How does a binder cover a greasy patch of helix and strand while also satisfying the charged and polar groups around it? That is the problem facing a nanobody at this site on the archaeal cell division protein SepF. All structures and outcomes here are computed predictions, unverified by measurement.

The target sequence is: MEKQQEKTIYLKAYPIRSYDDVKRIKDDVSSGNIVIIRFTPLVKKSLDELSKSVDELYKFVMALGGDIARLGEDRIVITPPGIKIYRESGLKY

The starting nanobody, numbered sequentially along its chain, is: QVQLQESGGGLVQAGGSLRLSCKASGIGFYFVDRTWYRQAPGKERELVALIDGRGNTKTVDSVKGRFTISRDNVQNTVYLEMNNLKPEDTAVYYCNANFGLIDKDYWGQGTQVTVSS

Structure prediction before any mutation:
Amino acid sequence: MEKQQEKTIYLKAYPIRSYDDVKRIKDDVSSGNIVIIRFTPLVKKSLDELSKSVDELYKFVMALGGDIARLGEDRIVITPPGIKIYRESGLKY
Amino acid sequence: QVQLQESGGGLVQAGGSLRLSCKASGIGFYFVDRTWYRQAPGKERELVALIDGRGNTKTVDSVKGRFTISRDNVQNTVYLEMNNLKPEDTAVYYCNANFGLIDKDYWGQGTQVTVSS
Repeated sequence: MEKQQEKTIYLKAYPIRSYDDVKRIKDDVSSGNIVIIRFTPLVKKSLDELSKSVDELYKFVMALGGDIARLGEDRIVITPPGIKIYRESGLKY
Repeated sequence: QVQLQESGGGLVQAGGSLRLSCKASGIGFYFVDRTWYRQAPGKERELVALIDGRGNTKTVDSVKGRFTISRDNVQNTVYLEMNNLKPEDTAVYYCNANFGLIDKDYWGQGTQVTVSS
């Protein structure tokens, strides 16, 4: 039985263009939404900024109780608590 | 820019121990594989031990039980604890980082380990 049938969980997809976007991503995930970010723009801008951004997101989501993984070639999926990303044997991200 | 610096190599008697360190800057740990390789004179470079972004480790059979890879996230440093060293372990040891999101490798300069019989 769904306790909060009125609550919509969104899947939000958008690019990360700078480290400044990390706050928006954190806010969206904290609100109970699944976020898919395309990191290609940040790769082209700054690998240091990309590394810093994903490290911060990883620490954040693990502390929140969610999950984070690479999705395909150029995206990362980030989930709130209660939604885990299934990993087959041999997959690491 | 990403930089990796190995330290802790040297000359040691067979049966002895060494701890190698690889300090990184410009790259973190998550979505990054950190690997120790070694290359003996006249031989191909070979993987020794790996720690992935989630902290899972692998070691090759030839050093299993003798070498341990670990990391310190605060210092951004990866270690290779080498125990019960043998002359066959003599090599230049290289630290590698692969940033998995872009599949790009970064290499240190290497540190010499010499095990005398």

Every substitution is in the binder. Each mutant is compared with the parent, the best design so far, and its substitutions are carried forward only if it improves on that parent.

The first mutant combines p.Asp52Lys in CDR2 with p.Phe99Ile in CDR3. Asp52 grazes target Lys92 and Tyr93, while Phe99 rests against target Leu50 and Ser51. The predicted interaction suffers greatly. Ile99 meets target Leu47 instead, and the new lysine only brushes target Tyr93. Lost aromatic packing or a positive charge near target Lys92 could be responsible.

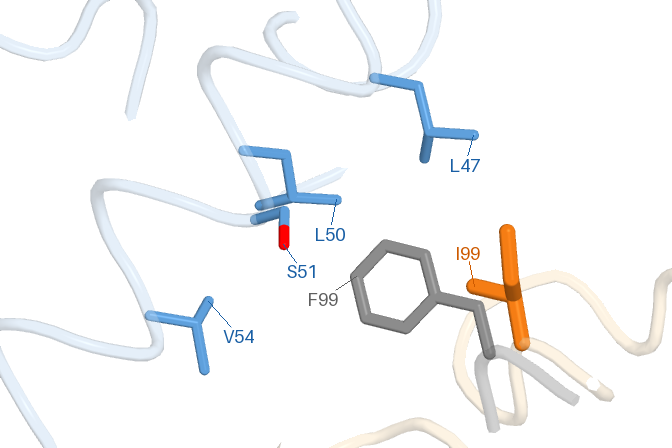
The p.Phe99Ile site, with the old side chain gray, the new one orange, and target Leu47, Leu50, Ser51 and Val54 blue. Throughout, dashed lines are the polar contacts of just the one model drawn; the text goes by what most predictions agree on, which may be fewer bonds.

In CDR3, Ile102 lies against target Val43 and Leu47. If p.Ile102Ser is made, binding is likely to be far poorer. The mutant cannot be placed reliably, but a small hydroxyl side chain is presumably poor cover for these aliphatic residues.

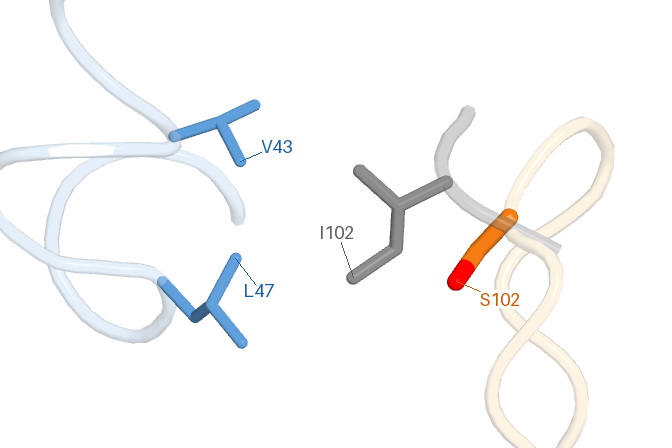
Substitution p.Ile102Ser, overlaid on the parent's pose, with target Val43 and Leu47.

Next, p.Phe31Gly accompanies p.Gly53Asn. Phe31 of CDR1 nestles among target Val54, Ile68, Ala69, Arg70, Ile76 and Tyr93, while Gly53 of CDR2 skims that tyrosine. Relative to the parent, the pair greatly weakens the modelled association. Gly31 hardly reaches target Tyr58, to which Asn53 hydrogen-bonds. That bond probably cannot repay the loss of a buried ring.

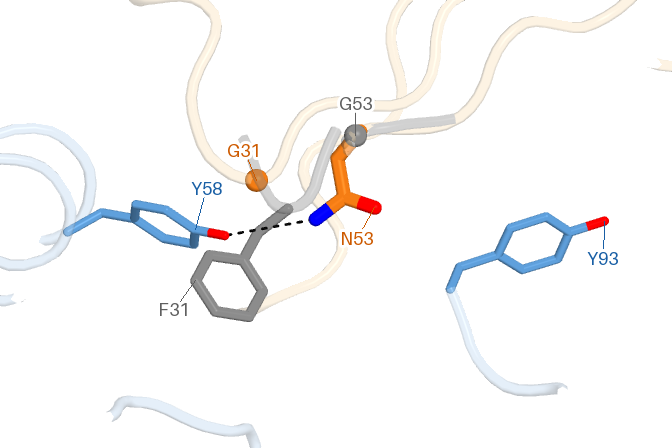
Substitutions p.Phe31Gly and p.Gly53Asn with target Tyr58 and Tyr93, the parent overlaid on the new pose.

Another mutant pairs p.Ile27Val with p.Leu101Tyr. Ile27 of CDR1 brushes target Ser51. Leu101 of CDR3 fits among target Phe39, Leu50, Val54, Arg70 and Ile76, with a backbone hydrogen bond to the arginine. This binder is likely far looser than the parent. No dependable pose emerges, though tyrosine may be too large and polar for the leucine's niche.

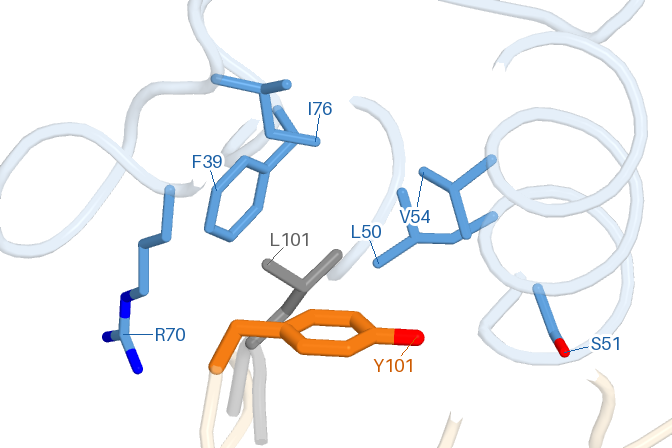
Substitution p.Leu101Tyr, overlaid on the parent's pose, with target Phe39, Leu50, Val54, Arg70 and Ile76.

The substitution p.Asp33Trp replaces a CDR1 carboxylate that forms a salt bridge with target Lys92 and a hydrogen bond with target Tyr93. The computed interaction suffers badly. Trp33 leans on the tyrosine but makes neither bond, suggesting that charge pairing is worth more here than bulk.

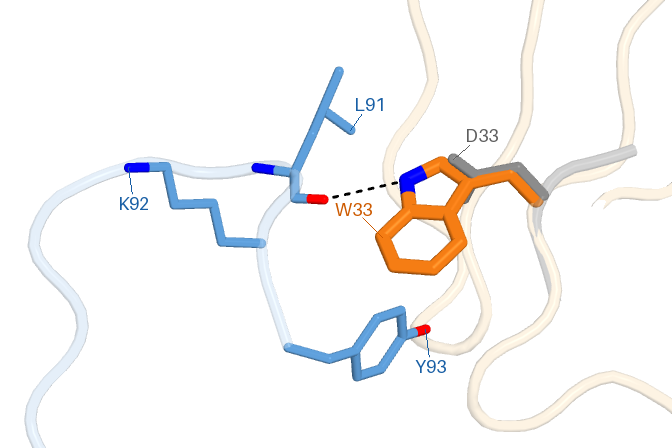
Substitution p.Asp33Trp with target Leu91, Lys92 and Tyr93.

The binder's own Leu50, in CDR2, has no lasting contact with the target. With p.Leu50Met, binding is likely to be better, and this mutant becomes the parent. Met50 just reaches target Lys92, a touch too faint to explain the gain.

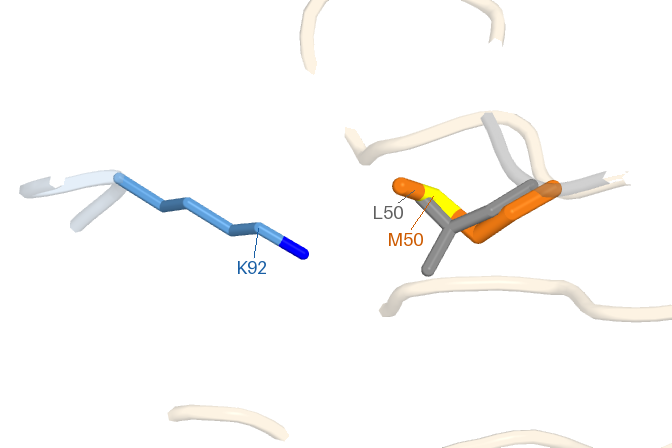
Substitution p.Leu50Met beside target Lys92.

Within CDR1, p.Gly26Asp now joins p.Phe31Ile. Gly26 grazes target Asp48, and in this parent Phe31 contacts target Val54, Ile68 and Tyr93. The pair sharply weakens the predicted association and leaves the pose uncertain. A branched side chain may fill the ring's space poorly, or target Asp48 may repel the new carboxylate.

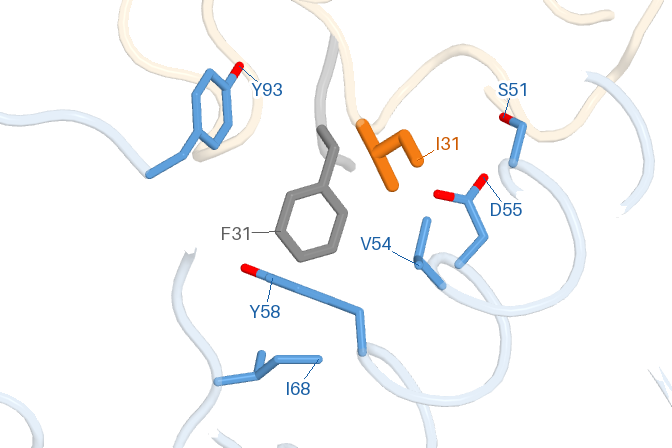
Substitution p.Phe31Ile, overlaid on the parent's pose, with target Val54, Tyr58, Ile68 and Tyr93.

The same loop receives p.Gly28Val and p.Tyr30Pro. Gly28 and Tyr30 make backbone hydrogen bonds to target Ser51 and Asp55, respectively, and the tyrosine lies along target Asp55, Tyr58 and Lys59. The mutant is likely a looser binder than the parent. In an altered pose, Val28 keeps its bond and presses on the serine, while Pro30 touches only target Val54. Proline has neither an aromatic ring nor an amide hydrogen, which may account for the loss.

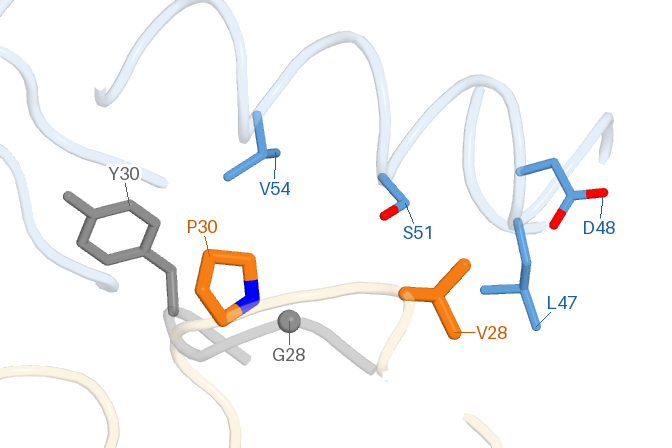
Substitutions p.Gly28Val and p.Tyr30Pro with target Leu47, Asp48, Ser51 and Val54, the parent overlaid on the new pose.

The pair p.Phe31His and p.Asp103Pro changes the ring touching target Val54, Ile68 and Tyr93, along with a CDR3 aspartate salt-bridged to target Arg70. The modelled interaction suffers severely. His31 turns toward the helix, hydrogen-bonding to target Ser51 and Asp55. Pro103 rests on target Phe39 and Arg70, and binder Gly100 loses its backbone bond to that arginine. The polar imidazole seems ill suited to the hydrophobic patch, although proline may also distort CDR3.

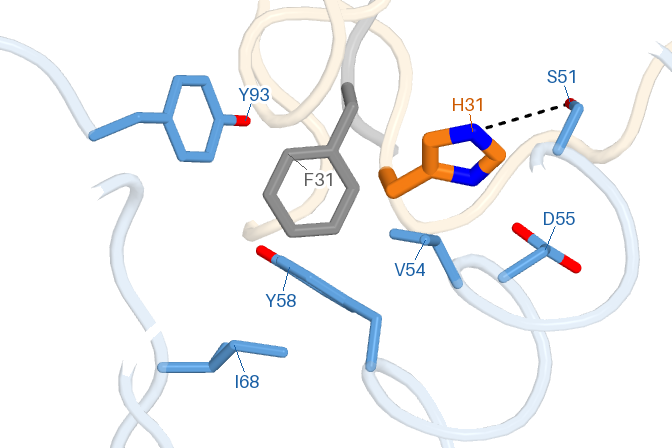
Substitution p.Phe31His with target Ser51, Val54, Asp55, Ile68 and Tyr93.

In CDR3, p.Asn98His comes with p.Phe99Tyr. Asn98 has no stable target partner, and Phe99 contacts target Leu50 and Ser51. If both substitutions are made, binding is likely to be better, so both pass into the parent. His98 also lacks a partner, Tyr99 settles on target Leu47 and Ser51, and binder Ile102 loses contact with target Val43. A hydroxylated ring may suit this partly polar surface, but neither substitution is tested alone.

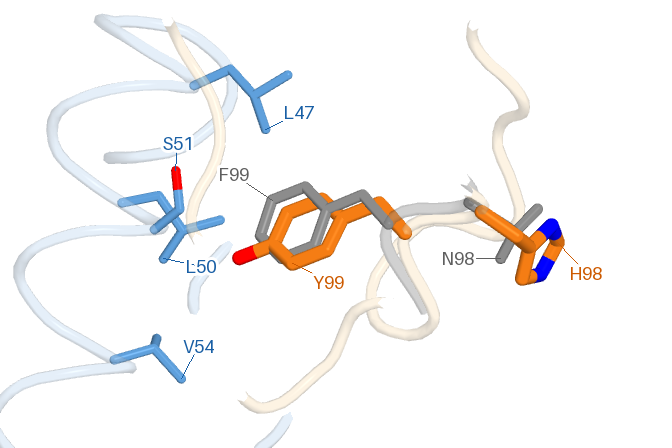
Substitutions p.Asn98His and p.Phe99Tyr with target Leu47, Leu50, Ser51 and Val54.

The substitutions p.Gly100Leu and p.Asp103Ser both alter partners of target Arg70, which Gly100 holds by a backbone hydrogen bond and Asp103 by a salt bridge. Together they strengthen the predicted association and are carried forward. Leu100 keeps the backbone bond and reaches target Tyr93, while Ser103 makes no lasting contact. CDR1 also shifts, bringing binder Phe29 onto target Asp55, Tyr58 and Lys59. The added packing plausibly outweighs the lost salt bridge.

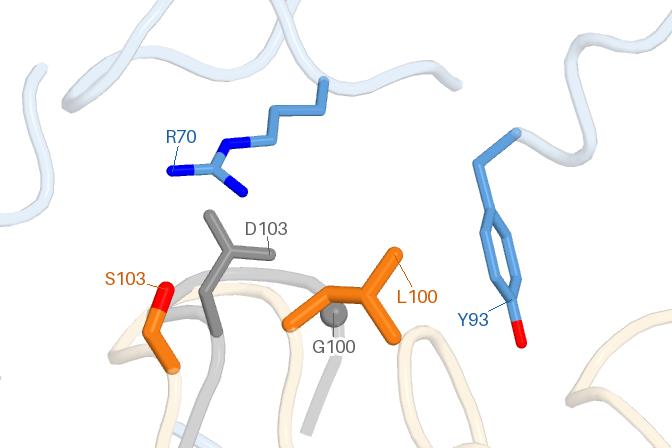
Substitutions p.Gly100Leu and p.Asp103Ser with target Arg70 and Tyr93.

Back in CDR1, p.Val32Gly changes a residue that only skims target Tyr93. This binder is likely looser than the parent. Gly32 gains a backbone hydrogen bond to the tyrosine, but binder Phe29 leaves the target helix. Valine may help by restraining the loop, a job that flexible glycine does poorly.

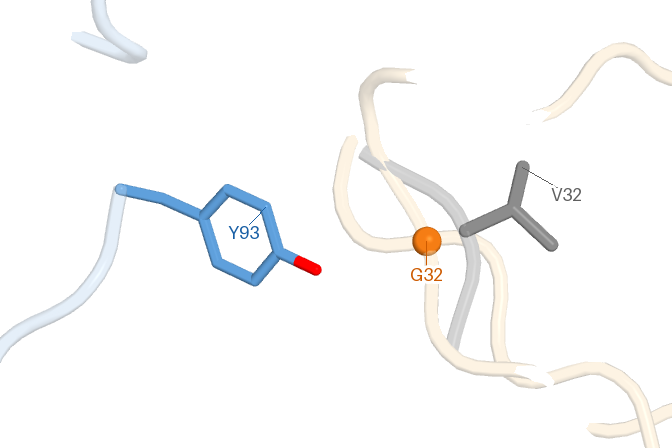
Substitution p.Val32Gly beside target Tyr93.

With p.Phe29His, the ring lying across target Asp55, Tyr58 and Lys59 becomes an imidazole. The computed interaction suffers. His29 retains a backbone bond to the aspartate but gives up the packing, which binder Tyr30 partly takes over at the expense of its contacts with target Val54, Ile68 and Tyr93. A nonpolar ring probably covers the carbon portions of these helix side chains better.

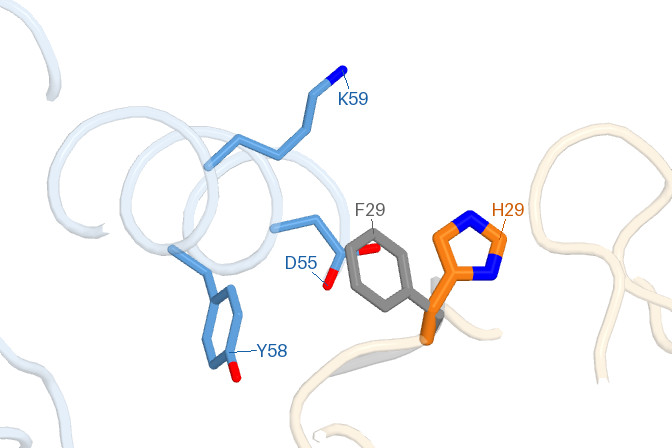
Substitution p.Phe29His with target Asp55, Tyr58 and Lys59.

The next mutant carries p.Ile27Arg and p.Phe31Trp. Ile27 grazes target Asp48 and Ser51, while Phe31 now sits among target Val54, Ala69, Arg70, Ile76 and Tyr93. Relative to the parent, the pair greatly weakens the modelled association. Arg27 makes backbone bonds to target Asp48 and Ser51 but brings its positive charge near target Lys52. Trp31 loses touch with target Arg70 and Ile76. Repulsion and an oversized ring could both contribute.

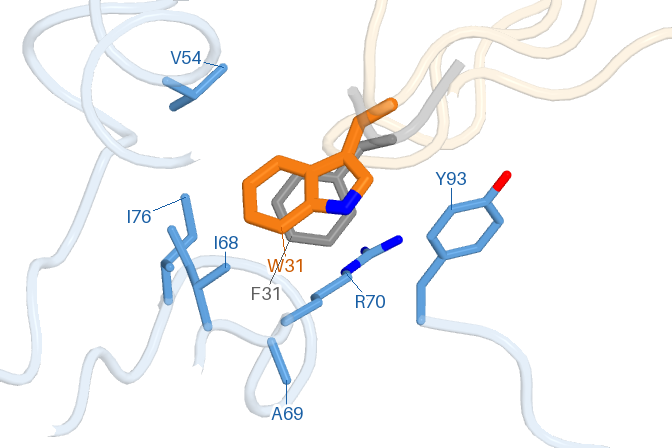
Substitution p.Phe31Trp with target Val54, Ile68, Ala69, Arg70, Ile76 and Tyr93.

The pair p.Ile27Trp and p.Leu101Trp enlarges that same lightly engaged isoleucine and the leucine seated against target Phe39, Arg70 and Ile76. If both are made, binding is likely to be much poorer. Trp27 lies on target Ser51 and Lys52, while Trp101 trades target Arg70 and Ile76 for target Leu47, Leu50 and Ser51. Binder Phe29 also loses packing. An indole may not fit where the leucine does, unsettling both loops.

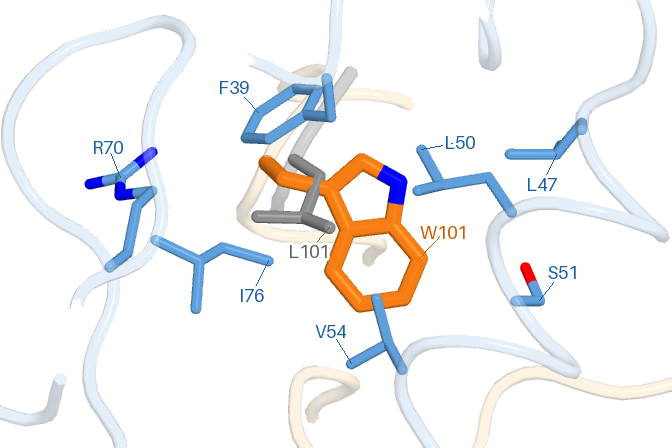
Substitution p.Leu101Trp with target Phe39, Leu47, Leu50, Ser51, Arg70 and Ile76.

The substitution p.Tyr30Leu replaces a ring that now contacts target Val54, Tyr58, Ile68 and Tyr93. The mutant is expected to bind more loosely than the parent. Leu30 preserves a backbone bond to target Asp55 and all the packing except that on target Tyr93, so the ring's longer reach appears useful.

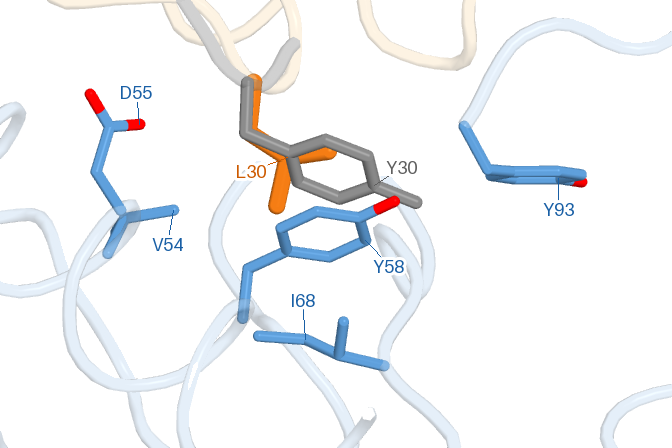
Substitution p.Tyr30Leu with target Val54, Asp55, Tyr58, Ile68 and Tyr93.

The same ring is enlarged by p.Tyr30Trp, while p.Leu101Gln changes the leucine touching target Phe39, Arg70 and Ile76. The predicted interaction suffers heavily. With no trustworthy pose the cause is uncertain, but a polar amide in a greasy niche and crowding by tryptophan are both candidates.

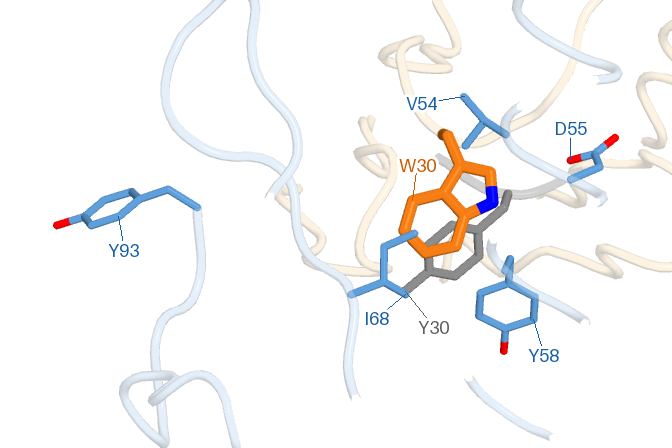
Substitution p.Tyr30Trp, overlaid on the parent's pose, with target Val54, Tyr58, Ile68 and Tyr93.

In CDR2, Asp52 now rests against target Tyr93. If p.Asp52Arg is made, binding is likely to be poorer. Arg52 lies against target Lys92 instead, and binder Phe29 slips off the helix. Together with the earlier lysine mutant, this suggests that positive charge is unwelcome here.

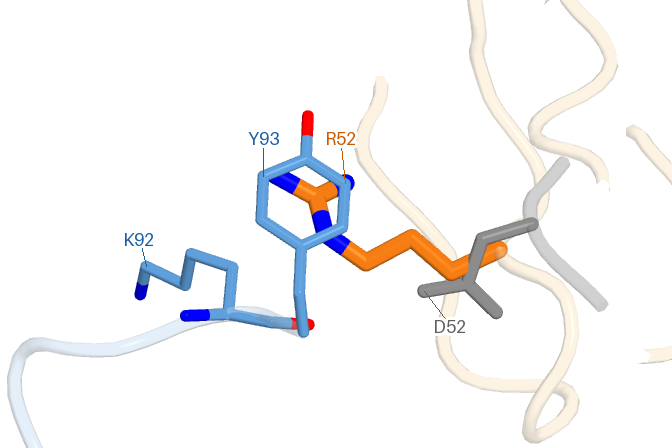
Substitution p.Asp52Arg with target Lys92 and Tyr93.

The best design carries p.Leu50Met, p.Asn98His, p.Phe99Tyr, p.Gly100Leu and p.Asp103Ser, and is predicted to bind far better than the starting nanobody, with a confidently modelled interface.

Its sequence is: QVQLQESGGGLVQAGGSLRLSCKASGIGFYFVDRTWYRQAPGKERELVAMIDGRGNTKTVDSVKGRFTISRDNVQNTVYLEMNNLKPEDTAVYYCNAHYLLISKDYWGQGTQVTVSS

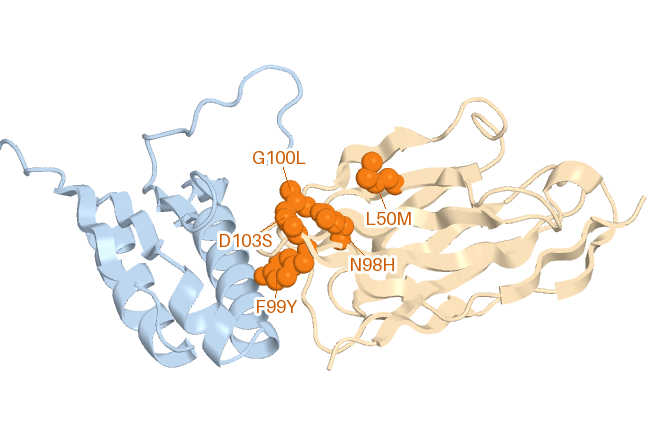
The whole final complex, with the target pale blue, the binder pale orange, and side chains that differ from the start as orange spheres.

Against this target, the predictions favor an aromatic run in CDR1: Phe29 on the helix at target Asp55, Tyr58 and Lys59, Tyr30 reaching target Ile68 and Tyr93, and Phe31 among target Val54, Ala69 and Ile76. Valine is preferred to glycine at binder position 32, and Asp33 supplies the charge partner for target Lys92.

In CDR3, they favor a ring at position 99 followed by aliphatic side chains: Leu100 on target Tyr93, Leu101 between target Phe39 and Ile76, and Ile102 on target Val43 and Leu47. Backbone hydrogen bonds serve target Ser51, Asp55, Arg70 and Tyr93, while a salt bridge to that arginine appears dispensable. Methionine is favored at binder position 50, for unclear reasons.

The predictions disfavor positive charge at binder position 52, polar replacements at 29 and 102, and loss of the ring at 30. Every mutant altering binder Phe31 or Leu101 fares far worse, though always alongside another substitution, so the cautious choice is to keep both.